Biochemist: The target is an SCP2 sterol-binding domain-containing protein from an Anaerolineales bacterium.

Target sequence: MAFFRTTKQLYVVVEQLFFRIMEEDARAGEAMASSRMLVHMQTTEPEGLIVINGRVQPVRFLFGVNESSPDLQVTLSGDALHQILLGELGLRQAMSLKQLQVKGPIFKMMLLLPLFQHTQRIYPTILREQGLR

Starting minibinder: MSEKEFEKFLKSVKKTAKTAKEYLDVWKSAFDKGLLSDKQFIEMVEGGKELFGEKFNKALREDL

The predicted pose of the binder on its target:
């Protein structure tokens, strides 16, 4: 059974996580904003679309809304995302294992690192707040 | 790369790179060669911003 039961559950968790990260480290989104990068994260099980929009300041996070042509498109399952947010699966490791499929240059994808480096510390707290751990 | 090796590498790049483009080229080369840990990649983002400011941001946009 997939860790996230519904797309809404996935969106709430990820939204709360990213907002908490930005509150704790306002610079976490700066590389994306400076590069004006827009990313589509397409999930499976559950199906969802998470947009990380660096073409505005501050970086904007959208859920279930296809806004623009992305510079980078990544595809992963909800379980792969869960493992990445826990820090149990690295971004480069996920690509190597074909658990993360990337359309776009890998160097660009690594500009997400400042945003994702905080997740393993914060994400367990978000899960507890949402009744998932 | 080891933390001491990276510190020496970054100091050298900051001393020798005259433009944001030169910094970016060296950074991308090190990344492509697999020489940078995730932490070191992030440190090069910060280094480029510190050294070149808005010119670094522009170089990132033009290369991407």
């Amino acid at each position: 059974m997939a860790f996230f039961r519904t797309t809404k559950q996935l969106y709430v968790v990820v939204e709360q996580l990213f907002f908490r990260i930005m509150e704790e480290d306002a610079r976490a989104g700066e590389a994306m904003a400076s590069s004006r990068m827009l990313v589509h994260m397409q999930t499976t099980e559950p199906e969802g679309l998470i947009v990380i929009n660096g073409r505005v300041q501050p970086v904007r996070f959208l859920f279930g809304v296809n806004e623009s042509s992305p510079d980078l498109q990544v595809t992963l399952s909800g379980d792969a995302l869960h493992q990445i947010l826990l820090g149990e699966l690295g971004l480069r490791q996920a690509m190597s294992l074909k658990q993360l499929q990337v359309k776009g240059p890998i160097f660009k994808m690594m500009l997400l690192l400042p945003l994702f480096q905080h997740t393993q510390r914060i994400y367990p707290t978000i899960l507890r707040e949402q009744g998932l751990r | 790369m080891s933390e001491k090796e990276f510190e020496k590498f970054l100091k050298s790049v900051k001393k020798t790179a005259k433009t944001a483009k030169e910094y970016l080229d060296v950074w991308k080369s090190a990344f492509d060669k697999g020489l940078l840990s995730d932490k070191q990649f992030i440190e090069m983002v910060e280094g480029g911003k510190e050294l070149f400011g808005e010119k670094f941001n522009k170089a990132l946009r033009e290369d991407l």

Structural biologist: All structures, and each mutation's effect on binding, are computed rather than measured.

Biochemist: What does F41W do in the binder's third helix?

Structural biologist: Computed binding goes down sharply. F41 lies against a hydrophobic patch formed by the target's F107, M110, L111 and L113. With tryptophan, the binder has no reliable placement, perhaps because the larger ring does not fit.

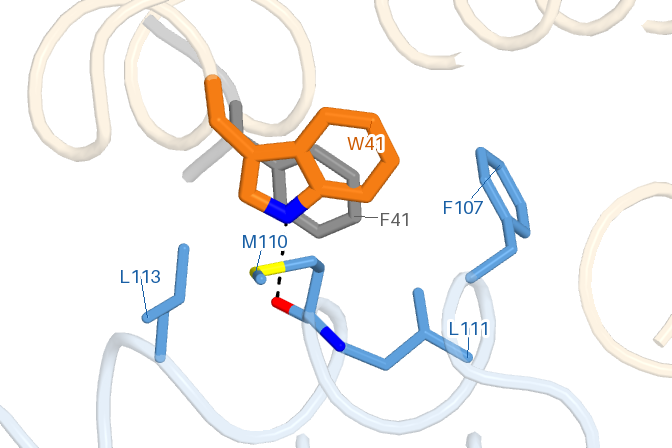
F41W, with the old side chain gray, the new one orange, and target F107, M110, L111 and L113 blue. Throughout, dashed lines are the polar contacts of just the one model drawn; a bond that most other predictions lack is treated as absent in the text.

Biochemist: And a smaller side chain there, F41V?

Structural biologist: It is predicted to impair binding severely, and no convincing complex emerges. Valine is hydrophobic, but probably too short to span the patch that phenylalanine covers.

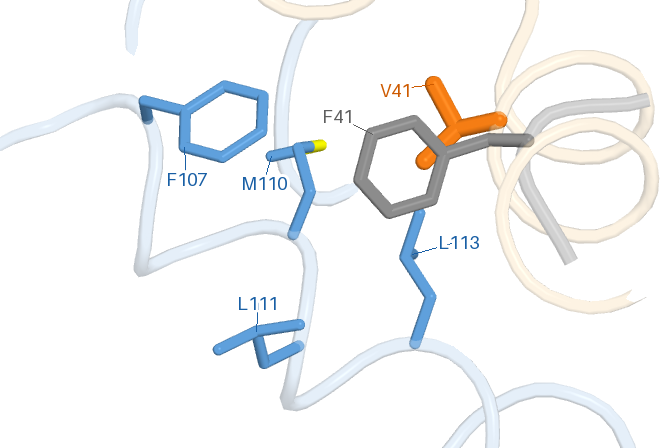
F41V beside target F107, M110, L111 and L113.

Biochemist: What about D38N/F41Y/I42V, all in that helix?

Structural biologist: The modelled interaction gets much weaker. In the baseline, D38 touches target L113, and I42 meets target L113, P114 and Q117. This design removes a charge, adds a ring hydroxyl and shortens a hydrophobic side chain. Its position is uncertain, and the effects cannot be separated.

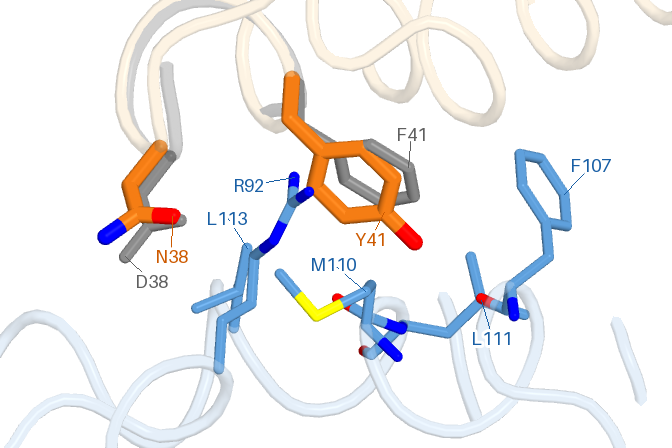
F41Y and D38N overlaid on the baseline pose, with target R92, F107, M110, L111 and L113.

Biochemist: How does F31Y fare in the second helix?

Structural biologist: It is predicted to diminish binding. F31 nestles against target I106, F107 and M110, while the tyrosine design has no dependable pose. A hydroxyl may be costly to bury among those nonpolar groups.

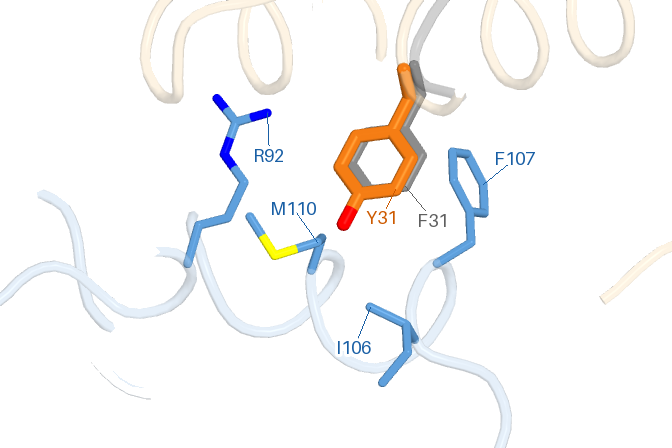
F31Y near target R92, I106, F107 and M110.

Biochemist: And L64N, at the binder's C-terminus?

Structural biologist: Computed binding goes up, making this the baseline. L64 rests on target K108 and shares a backbone hydrogen bond with it, whereas N64 has no lasting partner. Elsewhere, binder M44 replaces W27 against target F107, I42 leaves target Q117, and K49 loses its salt bridge to target E30. These contacts don't explain the gain, though a polar residue may suit an exposed tail.

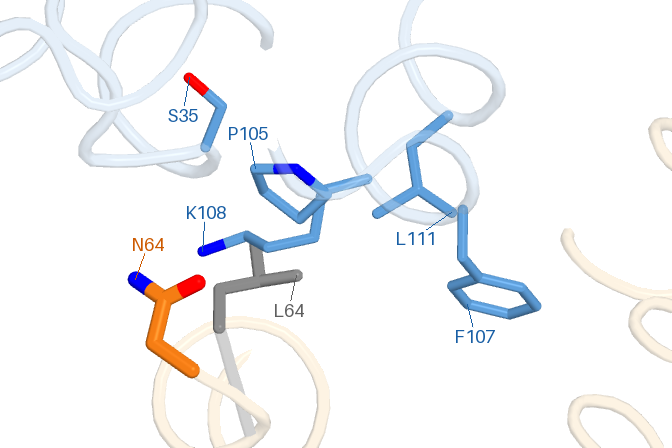
L64N with target S35, P105, F107, K108 and L111.

Biochemist: On that baseline, what does I42M do?

Structural biologist: The modelled interaction gets weaker. Methionine still meets target L113 and P114. Binder W27 gains contact with target F107 and L111, which binder M44 and L60 respectively leave. The stiffer, branched isoleucine may fit this surface better.

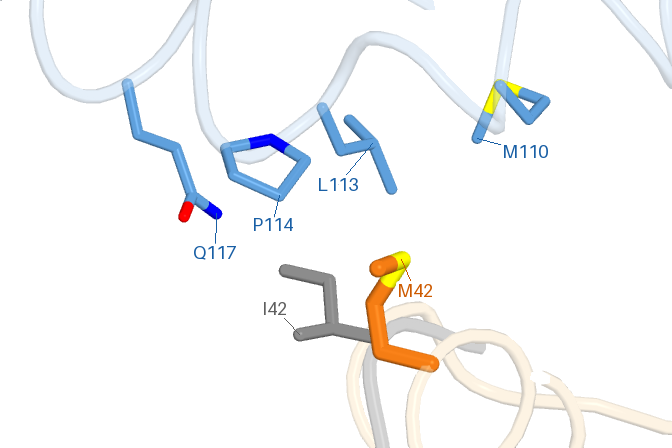
I42M beside target M110, L113, P114 and Q117.

Biochemist: What happens with V13A/K58E/R61N?

Structural biologist: Computed binding falls steeply. Neither position 13 in the binder's first helix nor 58 in its fourth steadily touches the target, before or after. R61 lies against target S34 and R36; N61 keeps the R36 contact and hydrogen-bonds to the S34 backbone. The contacts leave so large a loss unexplained.

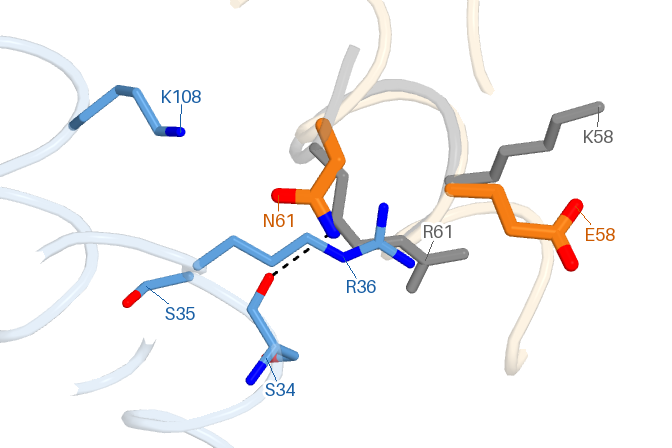
R61N and K58E with target S34, S35, R36 and K108.

Biochemist: And L24V/F31M/F41W?

Structural biologist: That is predicted to diminish binding greatly, with no trustworthy bound arrangement. All three original side chains touch target F107, so reshaping them together probably spoils the fit around its ring. F41W was already unfavorable alone, but each mutation's share here is unknown.

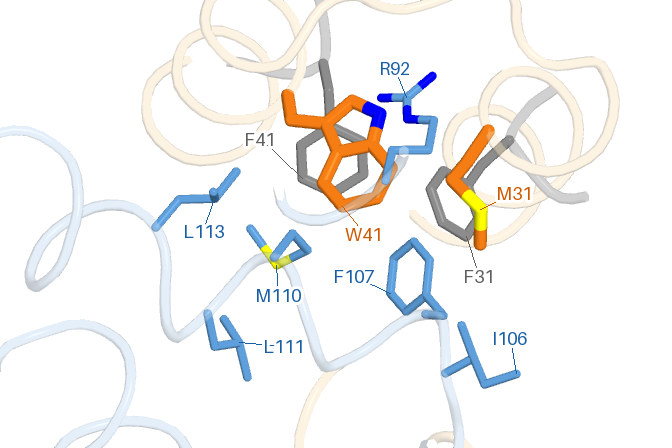
F41W and F31M with target I106, F107, M110, L111 and L113.

Biochemist: How about F31Y/I42N/R61I?

Structural biologist: The modelled interaction becomes far weaker, and the binder cannot be placed reliably. The design repeats F31Y, puts a polar amide where I42 meets target L113 and P114, and removes the arginine beside target S34 and R36. Added polarity on the hydrophobic face is one plausible cause.

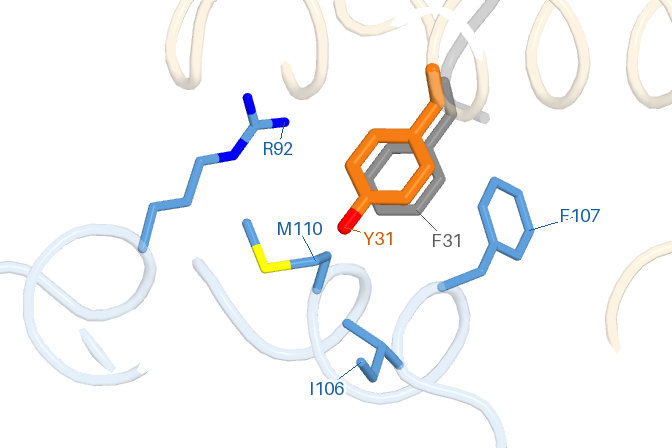
F31Y with target R92, I106, F107 and M110.

Biochemist: D38E keeps the charge. What is its effect?

Structural biologist: It is predicted to impair binding. In this baseline, D38 forms a salt bridge with target R92 and touches target L113. Glutamate keeps only the L113 contact, and binder L36 loses its backbone hydrogen bond to R92. The extra methylene seems to misplace the carboxylate.

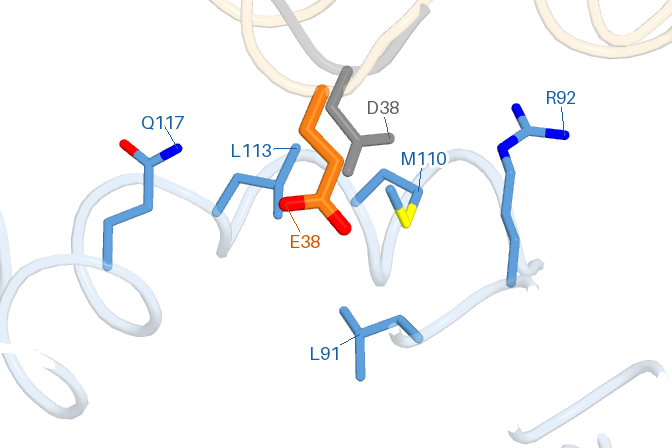
D38E near target L91, R92, M110, L113 and Q117.

Biochemist: What about D38A/I42M/N64D?

Structural biologist: Computed binding goes down. A38 cannot form the salt bridge to target R92 and only grazes target L113. M42 retains target P114 but loses L113, while D64 just brushes target P105. Binder L36 also lets go of R92. Those losses may outweigh new contacts elsewhere, including binder N57 against target S34.

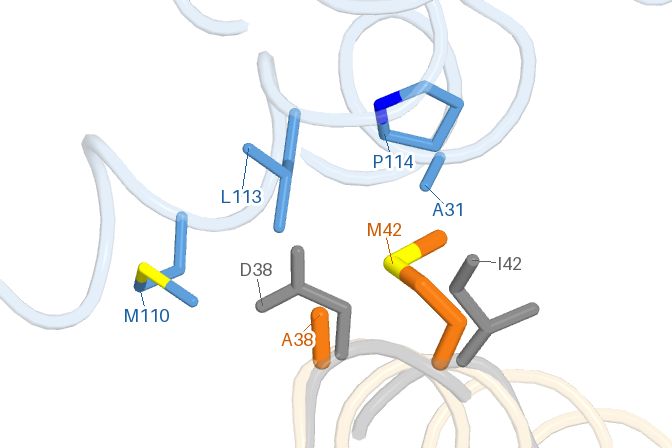
I42M and D38A, with the old binder overlaid on the new pose, near target A31, M110, L113 and P114.

Biochemist: And L24A, in the second helix?

Structural biologist: The modelled interaction weakens drastically. L24 presses against target F107, and with alanine no clear binding position emerges. A lone methyl group probably leaves a gap beside that ring, or loosens the binder's own core.

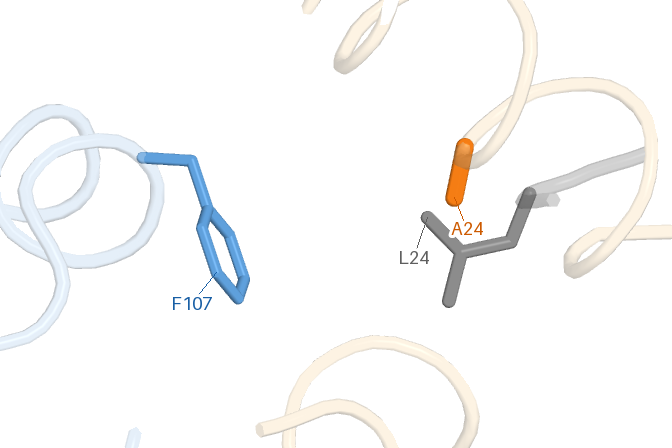
L24A beside target F107.

Biochemist: What does L36Y do in the loop after that helix?

Structural biologist: It is predicted to diminish binding. The hydrogen bond to target R92 survives, which is reasonable since it uses the binder's backbone. The contacts offer no explanation for the decline.

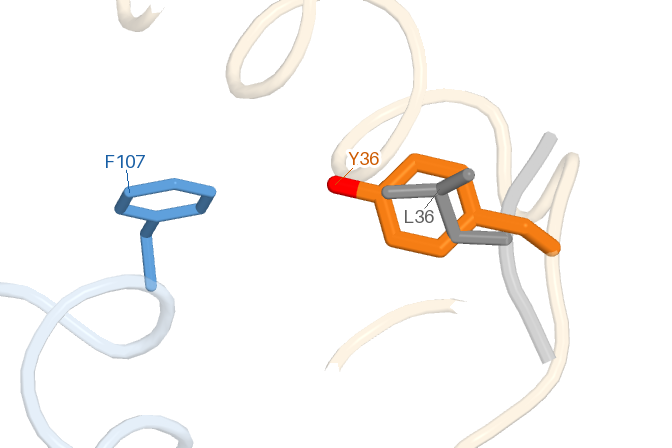
L36Y with target F107.

Biochemist: How does K28L/S37L/L60Y come out?

Structural biologist: Computed binding drops a long way, and the pose becomes uncertain. In the baseline, K28 lies along target F107, loop residue S37 skims target R92, and L60 in the fourth helix meets target L111. Added bulk may crowd the interface, but no single mutation can be blamed.

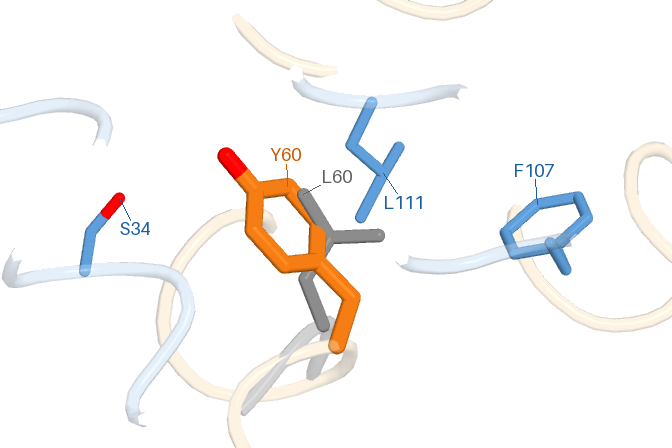
L60Y overlaid on the baseline pose, with target S34, F107 and L111.

Biochemist: And L36A/D38Q/M44V?

Structural biologist: It is predicted to impair binding heavily, leaving no well-defined complex. Binder L36 and D38 both hold target R92 in the baseline, and M44 touches target F107. Neutral glutamine cannot make the salt bridge, and the two shortened side chains may leave cavities.

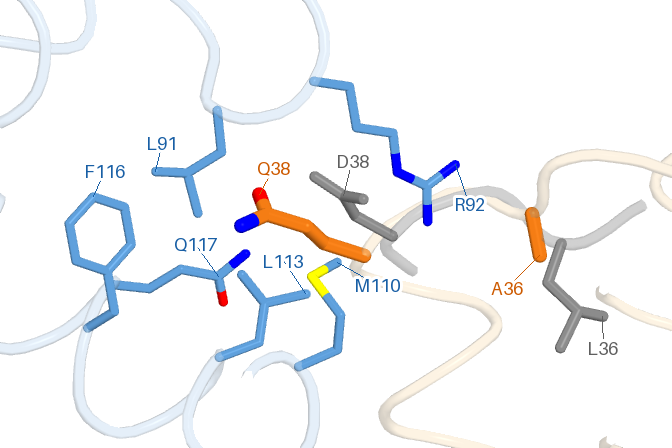
D38Q and L36A overlaid on the baseline pose, with target R92, M110, L113 and Q117.

Biochemist: What about W27F/V45L/N57D?

Structural biologist: It is predicted to boost binding, and becomes the baseline. In the second helix, W27 only grazes target F107, whereas F27 settles against it. In the third, V45 scarcely reaches target L111, while the longer L45 covers both L111 and P114. In the fourth, N57 has no steady partner, but D57 touches and hydrogen-bonds to target S34. Binder I42 also regains target Q117, as M44 leaves target F107. Closer hydrophobic packing and a good hydrogen-bond acceptor could both help, but their contributions are not isolated.

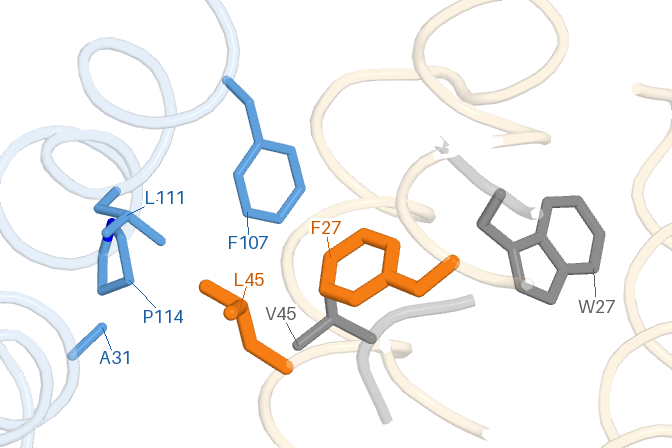
V45L and W27F with target A31, F107, L111 and P114.

Biochemist: On that baseline, what does F41L do?

Structural biologist: Computed binding goes down sharply. Leucine keeps target M110 and L113 but loses F107 and L111. Binder F27 picks up L111, while I42 leaves target Q117 and D57 no longer packs against target S34. Together with the valine and tryptophan results, this suggests the site needs phenylalanine's particular size and flat shape.

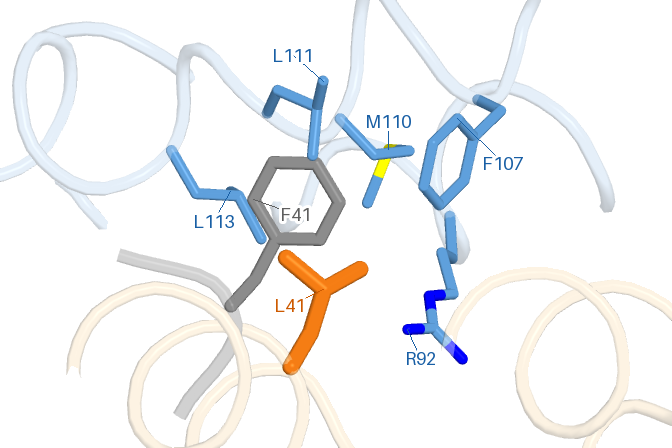
F41L beside target R92, F107, M110, L111 and L113.

Biochemist: Which design is best overall?

Structural biologist: The one carrying W27F/V45L/N57D/L64N. Its modelled interaction is far stronger than the starting design's, and its interface is predicted with confidence.

Final sequence: MSEKEFEKFLKSVKKTAKTAKEYLDVFKSAFDKGLLSDKQFIEMLEGGKELFGEKFDKALREDN

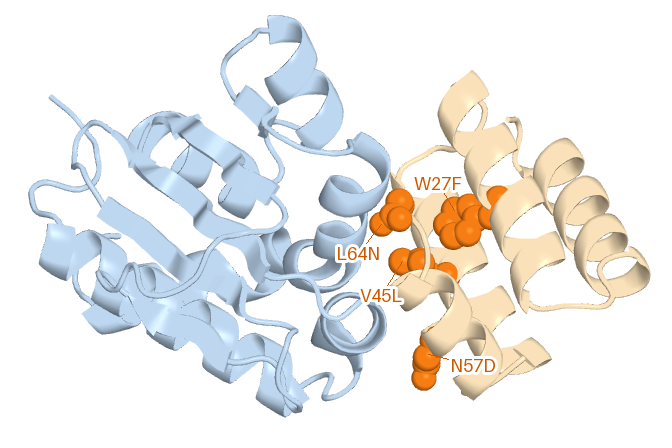
The final complex, with the target pale blue, the binder pale orange and the mutated side chains as orange spheres.

Biochemist: So what does this target want from a binder?

Structural biologist: The predictions favor a closely fitted hydrophobic face. Binder F41 spans target F107, M110, L111 and L113, while binder L24, F27, K28 and F31 surround F107. Aliphatic I42 and L45 extend that face over target P114.

At the edges, they favor a short acid at binder position 38, which joins the L36 backbone in holding target R92, and asparagine over leucine at position 64. The best model also pairs binder K49 with target E30 and binder D57 with target S34, although F27, L45 and D57 are supported only as a group.

They argue against resizing binder F41, trimming L24, adding a hydroxyl to F31, lengthening D38, or placing methionine at 42 or tyrosine at 36.